Student: How does a nanobody grip a surface where acidic and basic side chains sit side by side, so that a charge suited to one neighbour may repel the next? The target is a transport-associated OB type 2 domain-containing protein from Rhodococcus.

Its sequence is: MTRNAEDLRGIEQIGSPEDVVRAPTSAFVARFLSDATLVDGVAADGTFTSGSLTLEAEGSGPGTLAILPTDIDIVPGSAGDTGEVSGTVTSSLFGRDASDVLVHCDDVDFRCSTRGPRPEVGETVGLSVRRSFFYPH

The starting nanobody is: EVQLVESGGGLVQPGGSLRLSCVGSGRTSSIDSTGWYRQAPGQEPEFLARIFRSGRTFYADSVKGRFTISRDLAKSTVYLQMDYLKPEDTAVYYCNAAIRQSPDDAWGQGTQVTVSS

Co-folded model of the target and the binder:
Amino acid sequence: MTRNAEDLRGIEQIGSPEDVVRAPTSAFVARFLSDATLVDGVAADGTFTSGSLTLEAEGSGPGTLAILPTDIDIVPGSAGDTGEVSGTVTSSLFGRDASDVLVHCDDVDFRCSTRGPRPEVGETVGLSVRRSFFYPH
Amino acid sequence: EVQLVESGGGLVQPGGSLRLSCVGSGRTSSIDSTGWYRQAPGQEPEFLARIFRSGRTFYADSVKGRFTISRDLAKSTVYLQMDYLKPEDTAVYYCNAAIRQSPDDAWGQGTQVTVSS
């Protein structure tokens, strides 16, 4: 039996709303309603920087980047070759539909919700951030 | 909307190569990143590789050095070149597109890859 590819998203919408599904309207909404990771930094030329972190983002100038937990893929092993986010798992909680994982990188705790293999606390992992939302200051 | 169609799967001997294609249609300019995943029977889905709008790439350790993600923007196509294939690479392979300023993703229907003598 071929699995529906949409099951790979980790979250399914119950009963399609008549309203268009869209990005959170603010960083506050992203954090409050979607448990997003918020990072302050500067966007320029398709890139967002905050200390040593570099992520993809559209926008320019100072602002807050919001990353939804379901938009992060956790990748076991080293991510140093790619230059993406790499950190240490500080919390890994089993859930029925998805696991809730915290990954510490620099001064940021990334909040992840994953259907893939659940990492163990203390493990070094890479994070692939599929998309983000930039809110200028 | 964005639709994705995978192709290029098939039967291949161990040590062989395949190139998978993920052709996008619709509002493909709204894609932030495109990635590949696979799922073997009875296993959890596995992230393999992703290519971002900037052209940067990211690979899972399990395929690093053997798989290469690339793109042809003019054709709205993302490729997964798979070299040195092993029986454990047998799975259905899916492409995924993360859509800019939307929580929704686009997924293809999948293409079967079977690595067997």

Tutor: Every structure and outcome here is a prediction, and none rests on a binding measurement. Numbering runs sequentially along each chain, with no antibody scheme. At the start, the binder's CDR1 and CDR3 meet target R130 and R131, CDR2 faces target E56 and E84, and the framework covers target D73 and V75. Each mutant is made from the best design so far, which we call the reference, and compared with it.

Student: What does S33R + N96D do?

Tutor: It comes out behind in the prediction. Binder S33 in CDR1 hydrogen-bonds to the backbone of target R130; arginine keeps that bond and adds one to the backbone of target V129. In CDR3, D96 turns a glancing contact with R130 into a salt bridge. These gains don't explain the setback, and neither edit can be blamed alone.

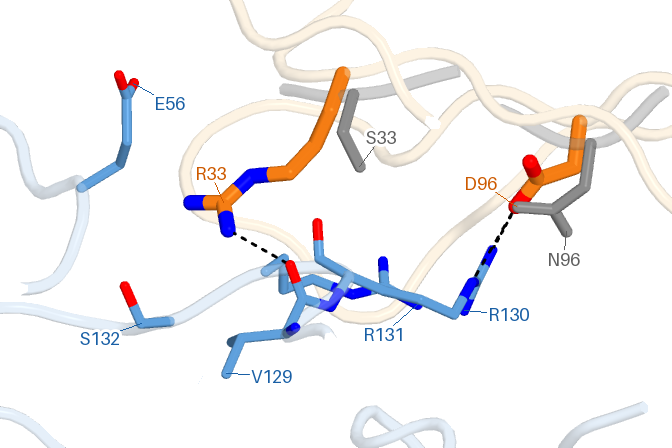
S33R + N96D, with old side chains gray, new ones orange, and target residues including V129, R130 and R131 blue. In every panel, a dashed line is a polar contact in that particular model; a bond that most other predictions lack is treated as absent in the text.

Student: How about R50G + F52M in CDR2?

Tutor: That mutant falls far behind. In the reference, binder R50 lies against target R130 despite their like charges, and binder F52 rests on target E56. The mutant has no reliably predicted placement. Losing a long side chain and a ring together may leave this face poorly supported.

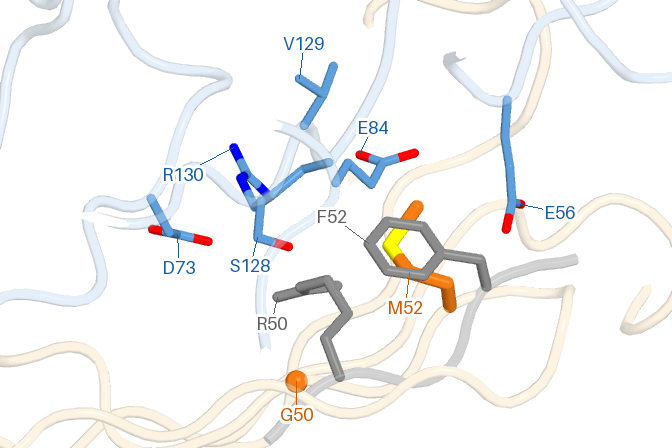
R50G + F52M, with target E56, D73, E84 and R130.

Student: And F58Y + A98L?

Tutor: The prediction puts it far behind. Binder F58 in CDR2 covers a patch including target V75, E84 and S128, while A98 in CDR3 sits against target R130 and R131. No dependable complex emerges. Leucine might crowd the arginines, but the pair doesn't separate that from the effect of the new hydroxyl.

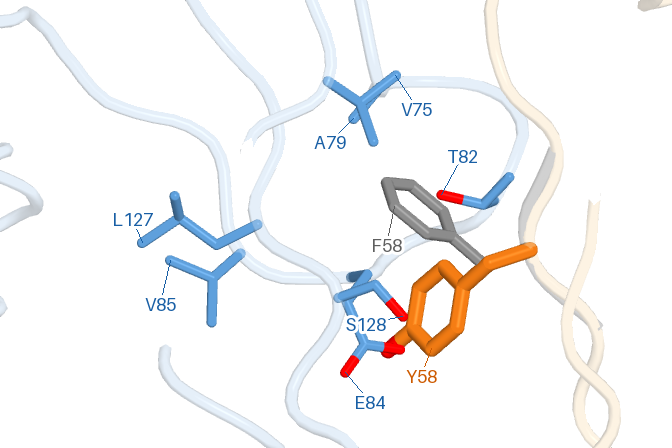
F58Y laid onto the earlier design's pose, with target V75, T82, E84 and S128.

Student: What happens with A98D alone?

Tutor: It comes out far behind, too. An acid beside target R130 and R131 looks attractive, yet the binder can no longer be placed with confidence. I infer that alanine fits a tight space, where a larger side chain has little room and a carboxylate would be costly to strip of water.

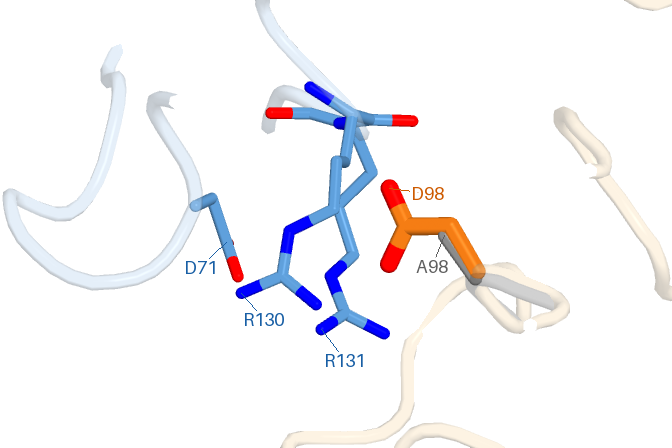
A98D laid onto the earlier design's pose, with target D71, R130 and R131.

Student: What about D105E in CDR3?

Tutor: This one lands behind the reference. Binder D105 forms salt bridges with target R130 and R131, though it lies near the acidic target D71. Glutamate, one carbon longer, keeps R130 but trades R131 for target R9. Binder P45 also loses its packing on target L8, and binder R100 on target E58. The charge is unchanged, so reach probably matters.

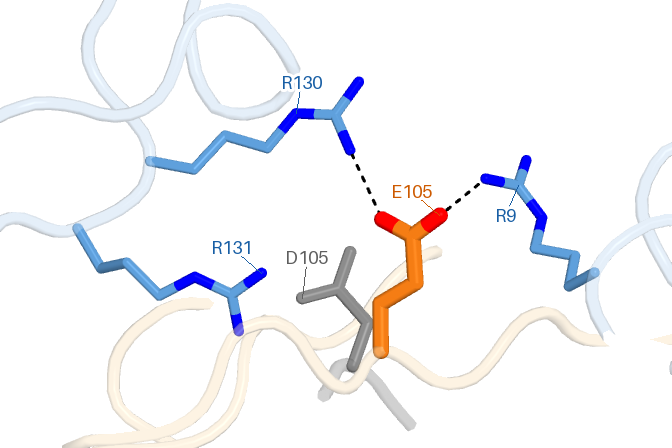
D105E, with target R9, R130 and R131.

Student: How does F52R fare?

Tutor: It comes out ahead in the prediction and becomes the reference. Phenylalanine only leans on target E56. Arginine keeps that contact, forms salt bridges with target E56 and E84, and hydrogen-bonds to the backbone of target V129. Binder F58 loses part of its packing, but giving this acidic patch a polar partner seems to outweigh that.

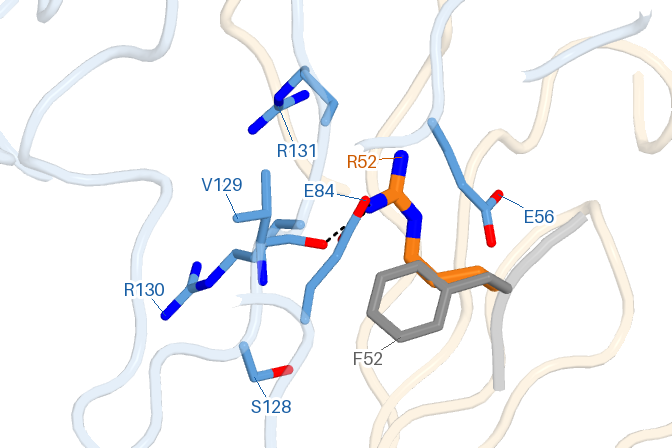
F52R, with target E56, E84 and V129.

Student: With R52 in place, what does S102T do?

Tutor: It comes out about level, so serine stays. Either residue at this CDR3 position bonds to target R131 through its own backbone. Threonine adds a hydrogen bond to the backbone of target V21, without a clear benefit.

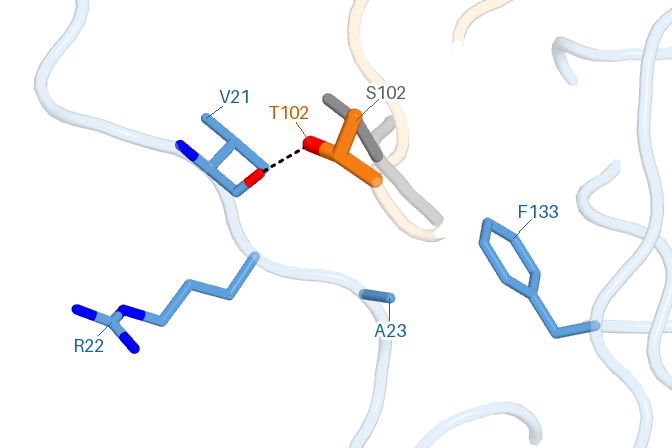
S102T, with target V21, R22, A23 and F133.

Student: And I99V, in the same loop?

Tutor: The prediction is essentially unchanged, and isoleucine is kept. Position 99 also holds target R131 through its main chain, which may be why a shorter side chain is tolerated. Elsewhere, binder D32 gains a bond to the backbone of target S132, while binder D104 loses its bond to R131.

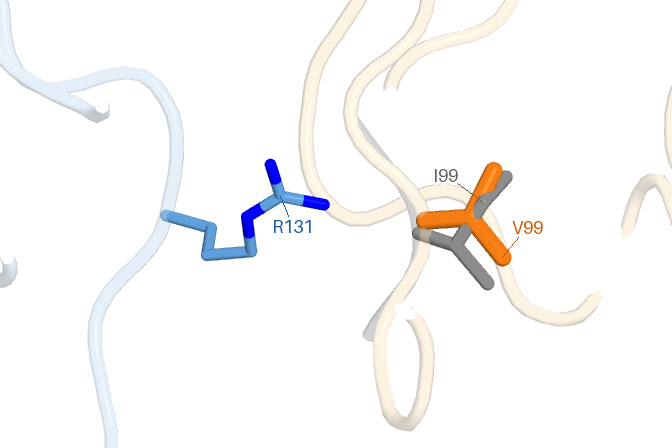
I99V, with target R131.

Student: What does R50S do?

Tutor: It comes out behind. Serine removes the like charge beside target R130, but also the packing against it, and only grazes target S128. Binder Y37 loses its hydrogen bond to R130, and binder F47 its contact with S128. The long arginine apparently contributes more in fit than it costs in repulsion.

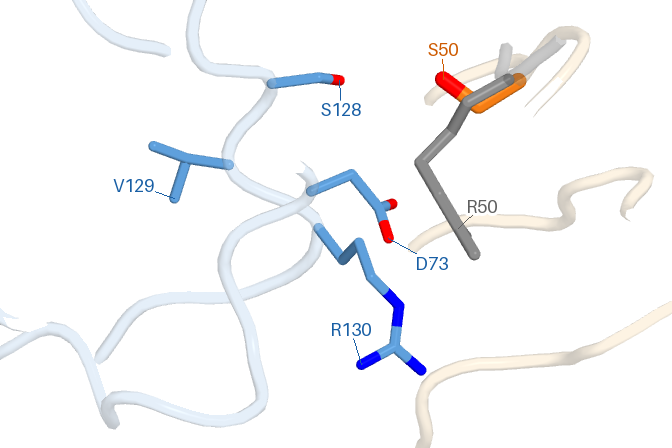
R50S, with target D73, S128 and R130.

Student: How about S33Y + D105W?

Tutor: That pair ends up far behind in the prediction. The reference uses S33 to bond to the backbone of target R130, and D105 to pair with target R130 and R131. With bulky rings at both positions, no trustworthy arrangement is found. Crowding is plausible, though either edit could be responsible.

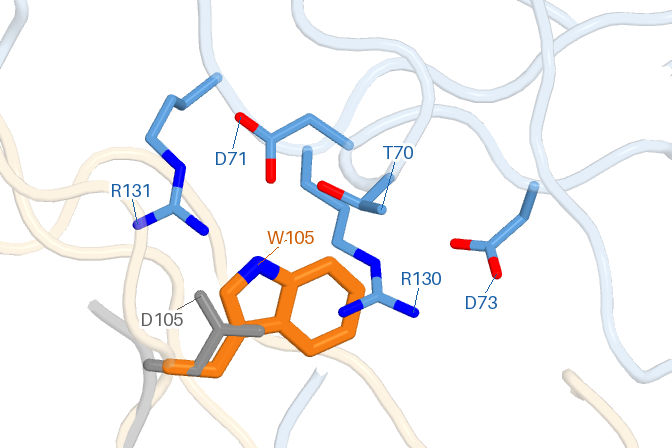
D105W laid onto the earlier design's pose, with target T70, D71, R130 and R131.

Student: And S33P?

Tutor: It trails the reference by a wide margin. Proline touches target R130 but cannot donate the hydrogen bond that serine makes to its backbone. Binder Y37 also loses its bond to R130, and binder R53 its salt bridge with target E58. New contacts from binder R50 to target D73 and S128 apparently don't compensate.

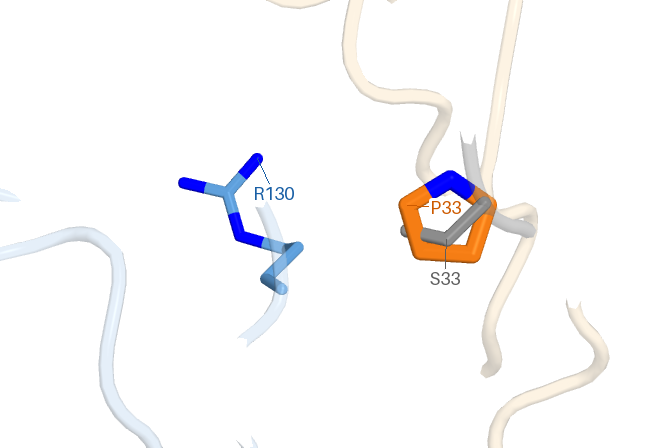
S33P, with target R130.

Student: What comes of F58Y + D105Q?

Tutor: This mutant comes out ahead, and both edits join R52 in the reference. Y58 keeps the ring against target G83 and E84 and adds a hydrogen bond to target E56, although binder R52 loses its salt bridge there. Q105 gives up the salt bridges to target R130 and R131, and instead hydrogen-bonds to target D71, R130 and the backbone of T70. A neutral amide can donate and accept hydrogen bonds, which may suit a spot between opposite charges. Neither edit earns the credit alone, but the result makes leucine the likelier culprit in F58Y + A98L.

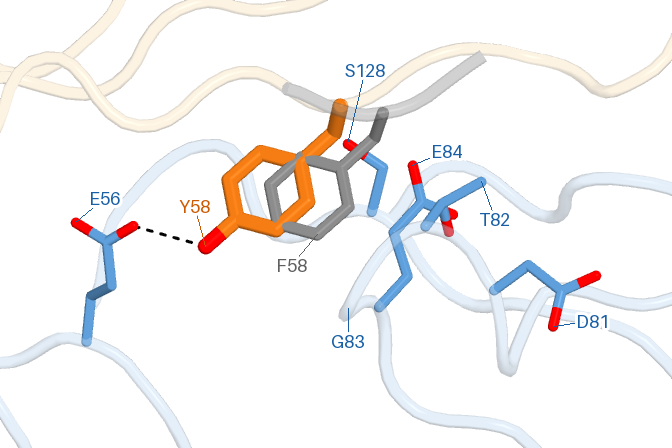
F58Y, with target E56, G83 and E84.

Student: What about P103I in CDR3?

Tutor: It moves ahead in the prediction and is carried forward. Proline touches target V21 and R22. Isoleucine lies against target V21, P24 and L68, a nonpolar patch, and keeps the main-chain bond to target R131. Unlike proline, it has a backbone NH, and a new hydrogen bond joins its backbone to that of V21. Both the packing and that bond may contribute.

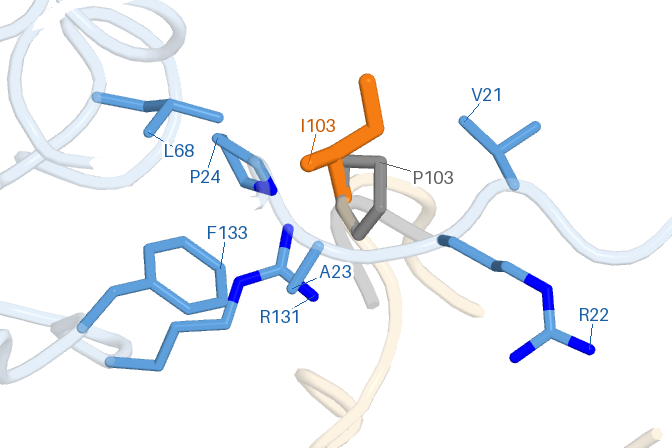
P103I, with target V21, P24, L68 and R131.

Student: How does Y58A + S102G compare?

Tutor: It drops far behind. Alanine loses the tyrosine's bond to target E56 and its packing on G83 and E84, touching target T82 instead. Glycine keeps the main-chain bond to target R131 but loses the bond that S102 now makes to the backbone of target V21. The missing ring, a floppier CDR3 or both could account for it.

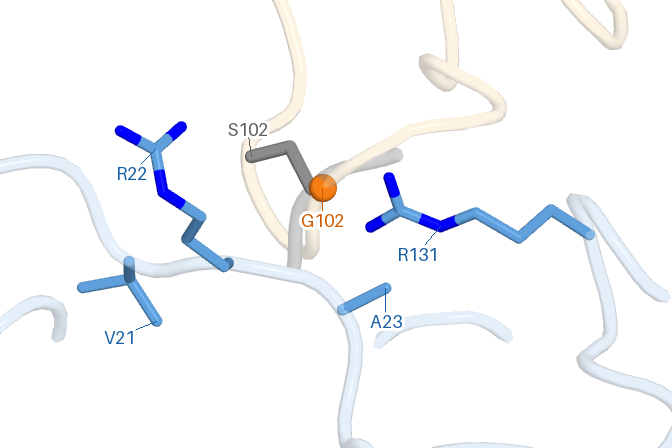
S102G, with target V21, R22, A23 and R131.

Student: And R52H?

Tutor: It comes out roughly even, so R52 stays. Histidine contacts target E56 and E84 and replaces the salt bridge to E84 with a hydrogen bond, while the bond to the backbone of target V129 disappears. This suggests that a polar partner for E84 matters more than a full positive charge.

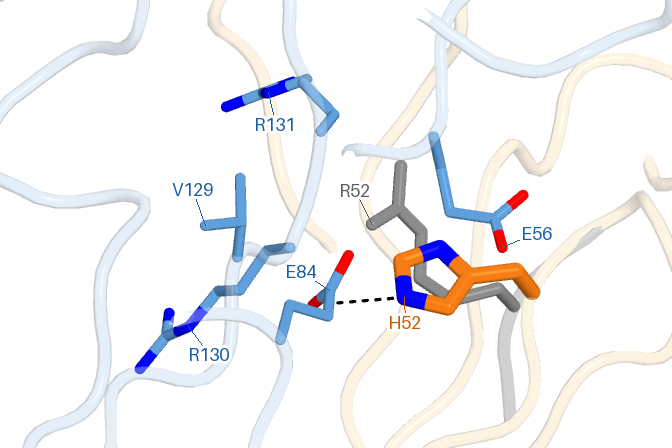
R52H, with target E56, E84 and V129.

Student: What does Y59R do in CDR2?

Tutor: The prediction has it about level, and tyrosine remains. Y59 only brushes target V75 and T82. Arginine makes a salt bridge and a backbone-to-backbone hydrogen bond with target D81, but these may add little at the rim, where water competes for them.

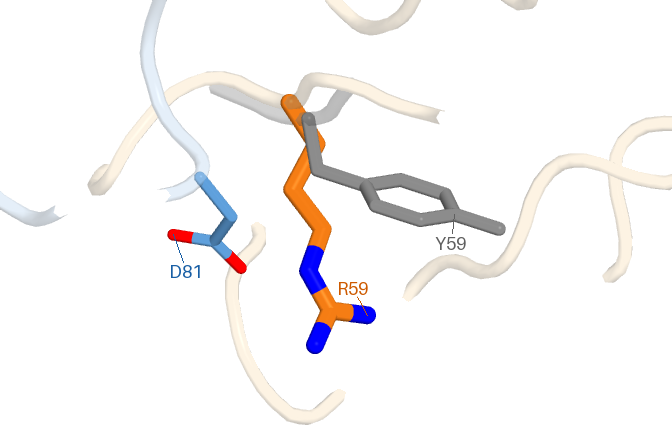
Y59R, with target D81.

Student: How about S33W?

Tutor: It comes out far behind. Serine's hydrogen bond to the backbone of target R130 belongs to a close approach between the chains, and with tryptophan no credible complex is predicted. The large, rigid ring probably cannot fit there.

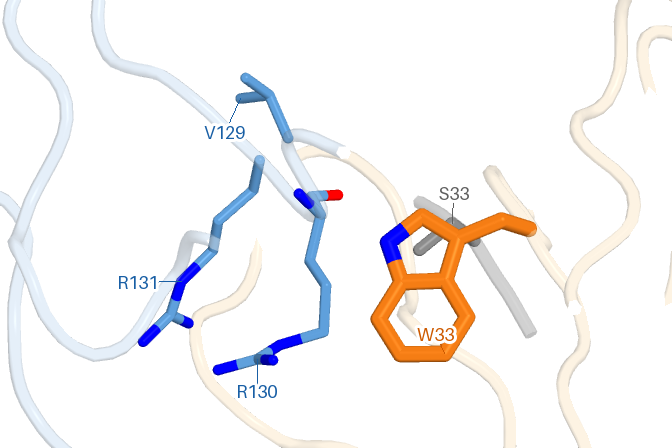
S33W, with target V129, R130 and R131.

Student: And R56L in CDR2?

Tutor: It roughly ties with the reference, which keeps arginine. Binder R56 lies against target E56 and forms a salt bridge with it, whereas leucine hardly reaches it. Binder Y58 loses its bond to E56 as well. The contacts don't explain why these losses cost so little.

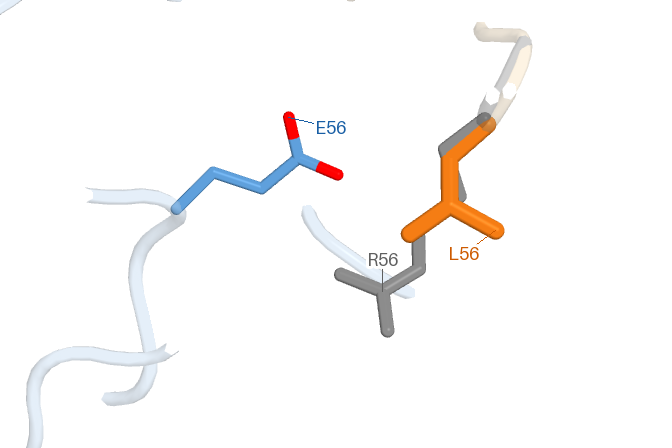
Binder edit R56L, with target E56.

Student: Which design is best overall?

Tutor: The one carrying F52R + F58Y + P103I + D105Q. It comes out far ahead of the start in the prediction, with a confidently modelled interface.

Its sequence is: EVQLVESGGGLVQPGGSLRLSCVGSGRTSSIDSTGWYRQAPGQEPEFLARIRRSGRTYYADSVKGRFTISRDLAKSTVYLQMDYLKPEDTAVYYCNAAIRQSIDQAWGQGTQVTVSS

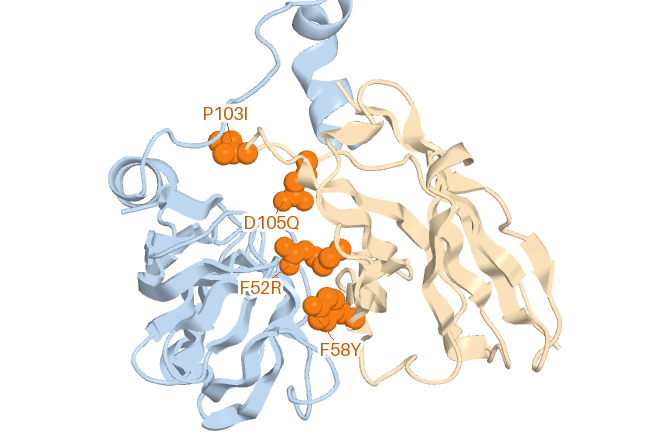
The whole final complex, with the target pale blue, the binder pale orange, and side chains that differ from the start as orange spheres.

Student: So what does this target want from a binder?

Tutor: The predictions favor a close fit around target R130 and R131. That means a small hydrogen-bonding serine at binder position 33, alanine at 98, the long R50, and a CDR3 backbone that bonds to R131. Framework Y37 and F47 cover target D73 alongside.

Around that core, they favor a hydrogen-bond donor such as arginine or histidine at 52, facing target E84, and a nonpolar isoleucine at 103, against target V21, P24 and L68. They also favor tyrosine at 58 together with neutral glutamine at 105, the latter bridging target D71 and R130.

They argue against proline or tryptophan at 33, aspartate at 98, a short side chain at 50, glutamate at 105, and trimming 58 and 102 together. The single edits I99V, S102T, R56L and Y59R make little difference. On this mixed surface, an added salt bridge doesn't by itself signal better predicted binding, so judge each charge together with the side chain's size and its neighbours.